Interviewer: The target is glutaredoxin-like protein C5orf63 homolog isoform X1, from Gigantopelta aegis.

Target sequence: MGLFKCIMVTAVSVRVITRRVRIISRLFCHKSSNSTRRLPTVTLYTKHPCSLCDDAKHQLKPFSNRFHLEEVDITDPENKHWFEKYCYDIPVFHFEGKFLMKHKVNLQDFESALTKFETLSEQLNG

Starting nanobody: QVQLVETGGGLVQPGGSLRLSCTASGFAFINYLTTWYRQAPGKQRELVAVISPGDGRTNYTDSVRGRFTISRDNTKNMVYLQMNSLKPEDTAVYYCNVFLNDSWGQGTQVTVSS

The two are predicted to dock like this:
């Protein structure tokens, strides 16, 4: 009954060698979806330390497999433009470049943005 | 508030070509996921093409892949849709937008008819 489970075989267990050979091919097919799976980029404008920014990241953790997080430290000298724009507003989140939310996470707005991006991606791949 | 203006539509015979242009006020396209949509009479608005912020990676729906090309001119702050090998089923009003923006321009009419 373990024939449908993804089990990577090494020389770990001798008693199940024949079952491991039958499973390997299905696991490799599952990994080759890179042409269809661009995750949206979410940009967090932040600084260190920033307890509100840390709290905001924690609230988004349930969604962490559905987006790519990019952090921009607004106190870095190369980010002076962002410091001037957002120093009183952090944490600030952009979704694919567009401002989404500031100060506090709005989970409804965040999941709505994820769902819209995922729907768009399906239309492009299907 | 973002305002978008689409131009370049017209009447063309099957197999012909058109180039649509998108301009916008108040932002630079390089920073946004930019989209083209179209809406034929009696149908829902459908996605056609996208161009990613920054690196400009493009993608298309299957119905236009290989015939349409989305591009961006960062110097002029414009986005284009080059449409080749046009078919009657491409007849629609075409709209550009940026992702998550809820306001739409007037669009530009493309009519493919013999």
């Amino acid at each position: 009954m373990g024939l449908f489970k993804c089990i990577m075989v090494t020389a770990v267990s001798v008693r199940v060698i024949t079952r491991r050979v039958r499973i390997i091919s299905r696991l490799f097919c599952h990994k080759s979806s890179n042409s269809t799976r661009r995750l949206p980029t979410v940009t967090l404008y932040t600084k260190h330390p920033c307890s509100l920014c840390d709290d905001a990241k924690h609230q988004l953790k349930p969604f962490s497999n559905r987006f790519h997080l990019e952090e921009v430290d607004i106190t870095d000298p190369e980010n002076k433009h962002w410091f001037e724009k957002y120093c009183y507003d952090i944490p600030v989140f952009h979704f694919e470049g567009k401002f989404l939310m500031k100060h506090k996470v709005n989970l409804q707005d965040f999941e709505s943005a994820l769902t819209k991006f995922e729907t768009l991606s399906e239309q492009l791949n299907g | 508030q973002v305002q978008l203006v689409e131009t370049g539509g017209g009447l063309v015979q099957p197999g012909g070509s058109l180039r649509l242009s998108c301009t916008a006020s108040g932002f630079a396209f390089i920073n946004y996921l930019t989209t083209w949509y179209r809406q034929a009479p009696g149908k829902q608005r459908e996605l056609v093409a996208v161009i990613s912020p920054g690196d400009g990676r493009t993608n298309y729906t299957d119905s236009v892949r290989g015939r349409f090309t989305i591009s961006r001119d960062n110097t002029k702050n414009m986005v284009y849709l080059q449409m080749n090998s046009l078919k009657p089923e491409d007849t629609a009003v075409y709209y550009c937008n940026v992702f998550l923006n809820d306001s739409w321009g007037q669009g530009t009419q493309v009519t493919v008819s013999s």

Designer: Every structure and every effect on binding here is a model's prediction, not a measurement.

Interviewer: Round one is L33→Y in the nanobody's CDR1, numbering straight along the chain. The leucine rests against target F117. What does tyrosine do?

Designer: It scores far below the starting design, and the model can no longer place the nanobody reliably. F117 lies on a target helix, and the space beside it may be too tight for a ring.

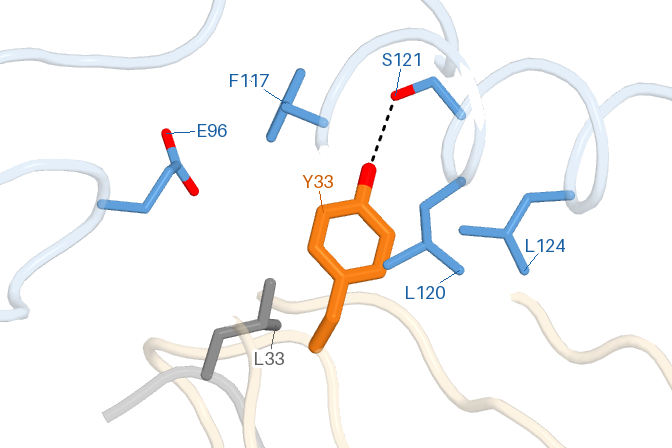
L33→Y near target E96, F117, L120, S121 and L124, with the old side chain gray, the new one orange and target residues blue. Only one of the repeated predictions is pictured each time, with dashes for its possible hydrogen bonds; the text goes by what most predictions agree on, which may be fewer bonds.

Interviewer: Next is L33→I/S52→R. Binder L33 contacts F117, while S52, in CDR2, only grazes target R38.

Designer: Computed binding goes down sharply. I33 reaches F117 and L120, but R52 presses against R38, putting two positive charges together. Binder V50 also loses target L120, and binder R65 loses its hydrogen bond to the backbone of target L124. Repulsion is a plausible cause, though the isoleucine may contribute.

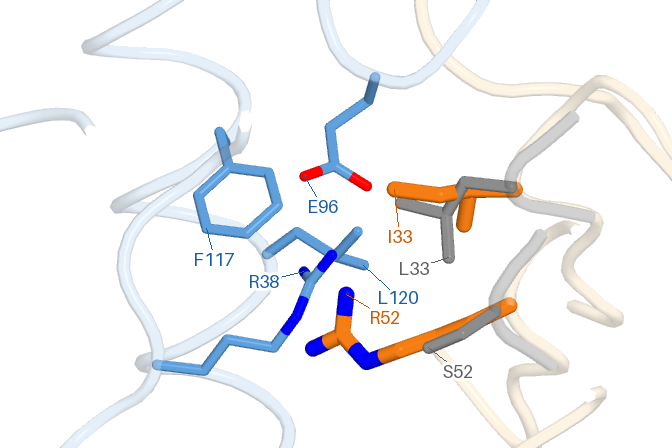
L33→I/S52→R with target R38, E96, F117 and L120.

Interviewer: What about S52→W/F99→Q? The serine is at the edge of R38, and F99, in CDR3, lies against target F95, K116, F117 and L120.

Designer: The pair is predicted to be very harmful, leaving no dependable binding arrangement. Glutamine puts a polar group into a largely hydrophobic patch, and tryptophan adds bulk near R38. Either could be responsible.

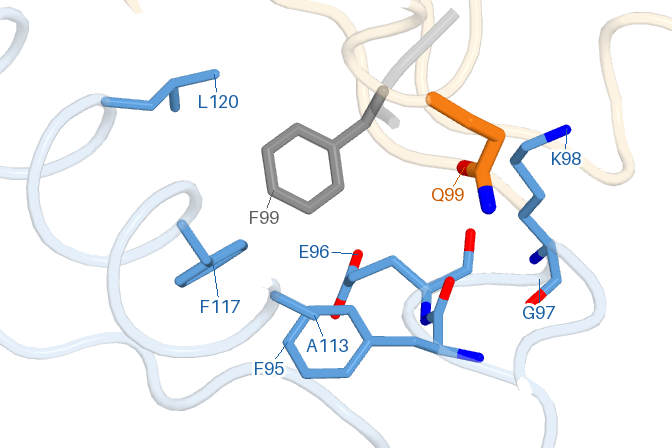
F99→Q laid onto the earlier design's pose, with target F95, E96, G97, K98, A113, F117 and L120.

Interviewer: And S52→A alone, at that same light contact with R38?

Designer: The nanobody is much less likely to bind, by the model, and its position becomes uncertain. So faint a contact hardly explains that. Alanine lacks serine's hydroxyl, which may support the loop or interact with the arginine.

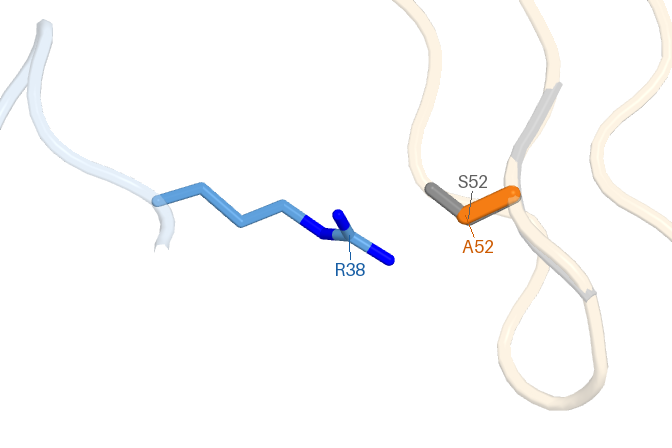
S52→A laid onto the earlier design's pose, beside target R38.

Interviewer: Round five is L100→E in CDR3. The leucine touches target F95, K98, A113 and K116.

Designer: That is predicted to impair binding severely, with no trustworthy complex. The two lysines might seem to invite an acid, but their side chains are mostly hydrocarbon. Together with F95 and A113 they probably form a greasy surface where burying a charge is costly.

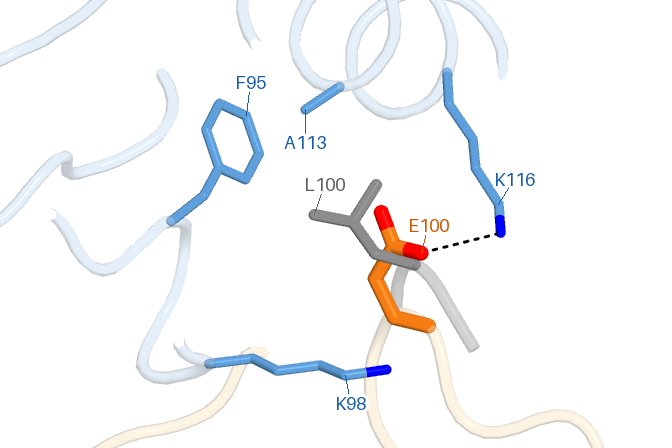
L100→E with target F95, K98, A113 and K116.

Interviewer: Then P53→T/F99→N. The CDR2 proline brushes target R38 and E96, and F99 has its patch around F95 and F117.

Designer: This scores far below the starting design, and the model is unsure where it sits. Asparagine cannot replace the ring's nonpolar surface, and losing proline may loosen CDR2. The two effects can't be separated.

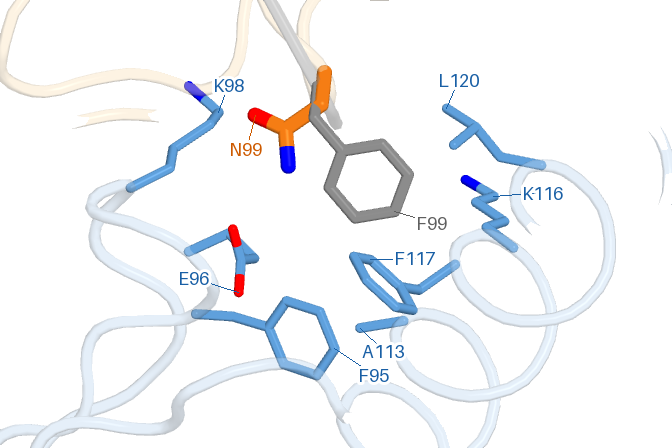
F99→N laid onto the earlier design's pose, with target F95, E96, K98, A113, K116, F117 and L120.

Interviewer: How does N101→D fare? This CDR3 asparagine just reaches target K98.

Designer: It is predicted to be harmless, scoring about level, so the starting design remains the current lead. Binder L33 gains contact with target E96, but D101 still only skims K98. The opposite charges seem too loosely paired to add much.

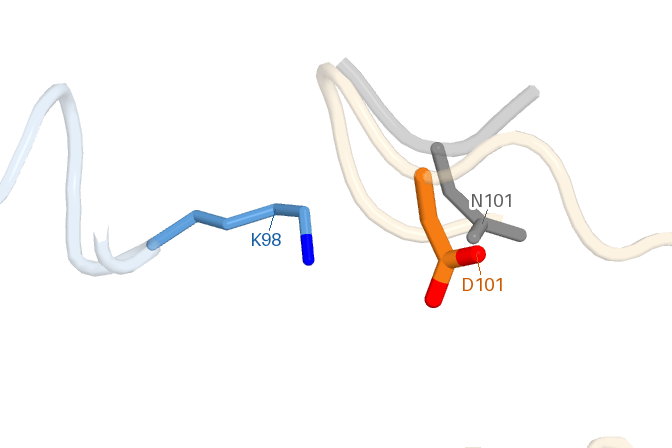
N101→D beside target K98.

Interviewer: Round eight puts L33→W where the leucine meets F117.

Designer: Computed binding drops steeply, and no convincing placement remains. As with tyrosine, this is a lone mutation to a larger aromatic, which strengthens the inference that room is limited here.

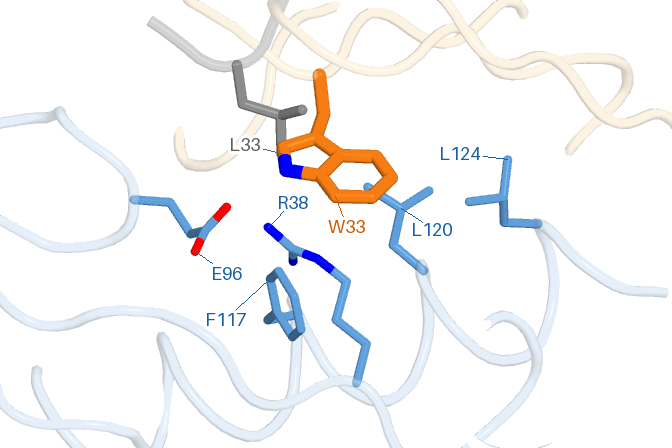
L33→W with target R38, E96, F117, L120 and L124.

Interviewer: Now N31→Y/F99→I. N31, in CDR1, lightly touches the target loop at E96 and G97, while F99 sits against F95 and the helix.

Designer: By the model, this version is far less likely to bind, and its docking is unresolved. Isoleucine is hydrophobic but may not fill the space of a flat ring. Tyrosine could also crowd the loop, so neither takes the blame alone.

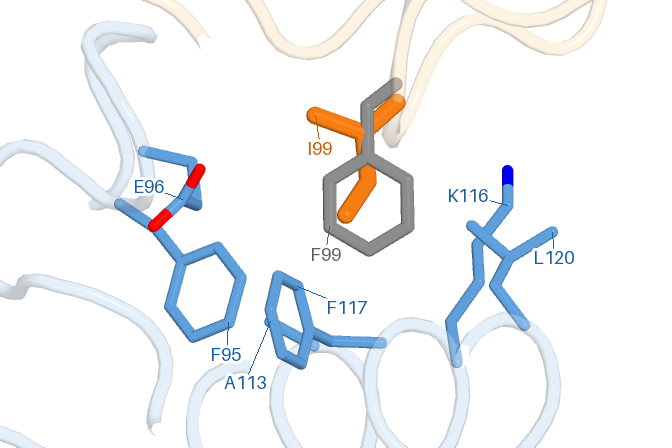
F99→I with target F95, E96, A113, K116, F117 and L120.

Interviewer: What happens with N31→S/N101→D? The asparagines make glancing contacts, N31 with E96 and G97, and N101 with K98.

Designer: The pair is predicted to improve binding, and both mutations enter the current lead. The new residues keep the same faint contacts, which don't explain the gain. Since N101→D alone makes little difference, the serine seems to matter, either by itself or together with the aspartate.

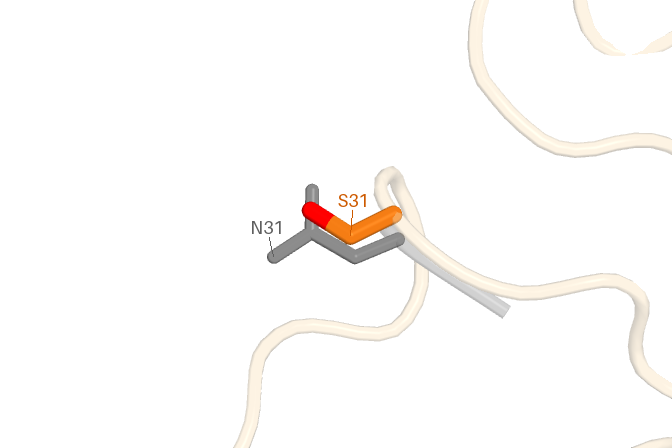
N31→S, with no target residue close enough to be drawn.

Interviewer: On that background comes N59→H/F99→Q. N59, in CDR2, lies against target L124, and F99 against F95, K116, F117 and L120.

Designer: It scores well below the current lead, without a reliable bound structure. Glutamine at 99 now features in two heavy predicted losses with different partners. That casts suspicion on it without clearing the histidine.

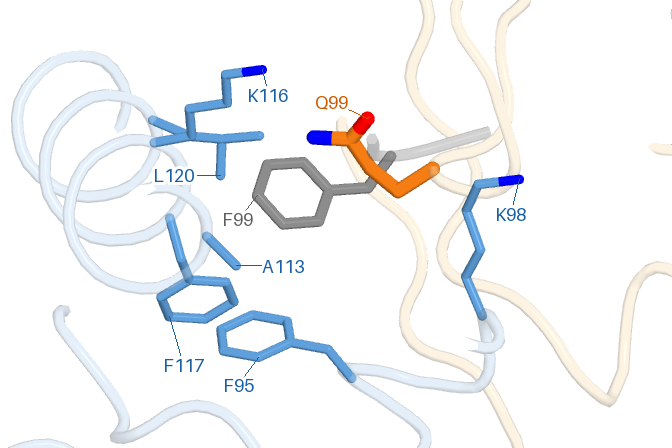
F99→Q laid onto the earlier design's pose, with target F95, K98, A113, K116, F117 and L120.

Interviewer: Round twelve is A28→T/R57→G. A28, in CDR1, has no lasting target contact, and R57, in CDR2, sits near target R38.

Designer: Computed binding goes up, and both are carried forward. Neither new residue holds a steady contact, but binder D101 now forms a salt bridge with K98, while binder L100 loses touch with that lysine. Removing a positive charge near R38 plausibly relieves repulsion, although the threonine's share is unknown.

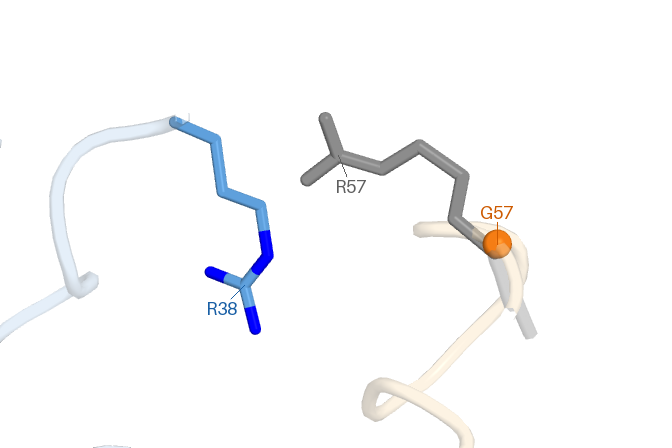
R57→G with target R38.

Interviewer: Next, L33→F/D101→E. In the current lead, L33 touches E96 and F117, and D101 makes that salt bridge.

Designer: Together they are predicted to be strongly harmful, and the model cannot settle on a complex. Phenylalanine fits the pattern of poorly tolerated rings at 33. Glutamate keeps the charge, but its extra length might misalign the bridge.

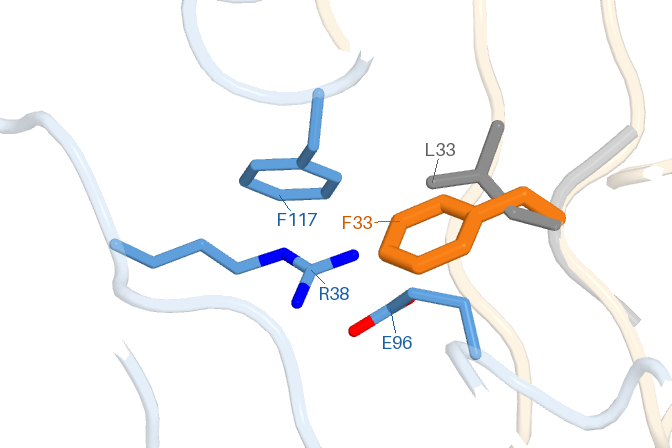
L33→F laid onto the earlier design's pose, with target R38, E96 and F117.

Interviewer: And Y32→L? This CDR1 tyrosine rests on target G97 and K98.

Designer: That is predicted to be helpful, and it joins the current lead. Leucine keeps both contacts, and D101 now lies snugly against K98 as well as pairing with its charge. Binder D62 loses contact with target G126. The smaller side chain may let the aspartate and lysine settle together.

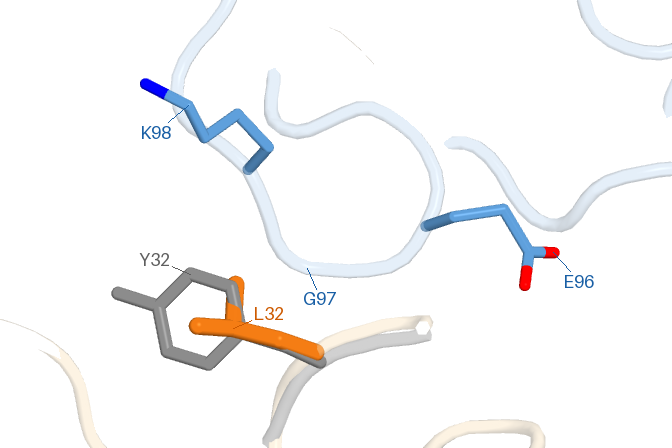
Y32→L with target E96, G97 and K98.

Interviewer: What of T35→Y/F99→Y? T35, in CDR1, grazes target L120, and F99 occupies the patch between F95 and the helix.

Designer: The combination is predicted to impair binding greatly, leaving the nanobody's placement in doubt. Tyrosine at 99 keeps the ring but may bury a hydroxyl, while at 35 it adds considerable bulk. Either could disrupt the fit.

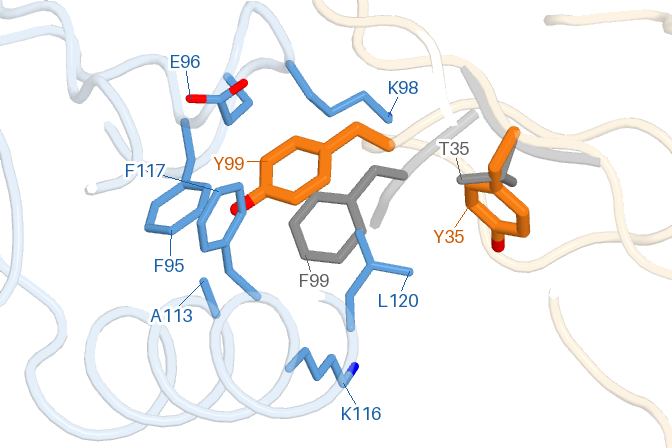
T35→Y/F99→Y laid onto the earlier design's pose, with target F95, E96, K98, A113, K116, F117 and L120.

Interviewer: Round sixteen is D55→Y/N59→I, both in CDR2. D55 has no stable target contact, and N59 lies against L124.

Designer: It scores far below the current lead. Y55 makes no steady contact and I59 still touches L124, but binder L47 loses target Q123, and R65 loses its hydrogen bond to the L124 backbone. Isoleucine may disturb the fit at this end of the helix, or losing an acidic residue may matter.

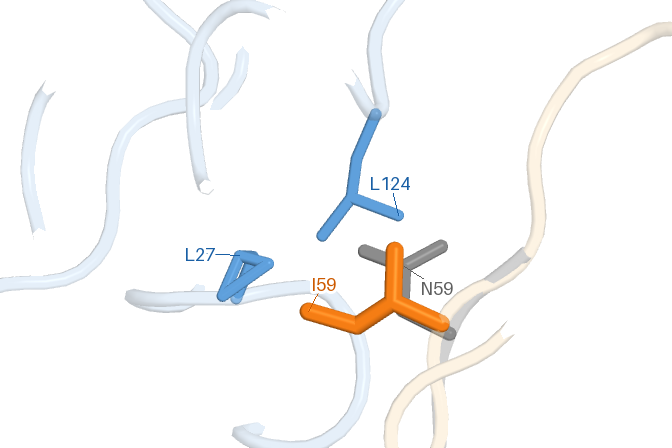
N59→I with the old binder laid onto the new pose, showing target L27 and L124.

Interviewer: Which design comes out best overall?

Designer: The one from round fourteen, carrying A28→T/N31→S/Y32→L/R57→G/N101→D. It scores far above the start, and its predicted interface is confident.

Its sequence is: QVQLVETGGGLVQPGGSLRLSCTASGFTFISLLTTWYRQAPGKQRELVAVISPGDGGTNYTDSVRGRFTISRDNTKNMVYLQMNSLKPEDTAVYYCNVFLDDSWGQGTQVTVSS

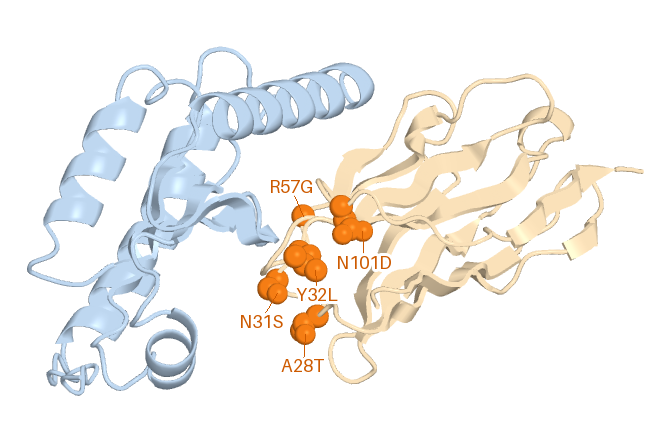
The whole final complex, with the target pale blue, the binder pale orange and side chains that differ from the start as orange spheres.

Interviewer: What does this target want from a binder?

Designer: The predictions favor hydrophobic cover for its helix from A113 to L124 and for neighboring F95. Binder F99 and L100 cover the part around F95 and K116, L33 meets F117 and E96, and L47 and V50 lie against L120 and L124. They favor leucine at 33 and 100 and phenylalanine at 99, though 99 is never changed alone.

Around that core, they favor leucine at 32 and aspartate at 101, both against target K98, with serine at 31 nearby. In the best design, binder S52 hydrogen-bonds to R38, P53 rests on E96, N59 touches L124, and R65 bonds to that leucine's backbone.

The predictions argue against aromatic rings at 33, an acid at 100 and losing the serine at 52. Less certainly, since the evidence comes from paired mutations, they also disfavor polar replacements at 99 and positive charges facing R38.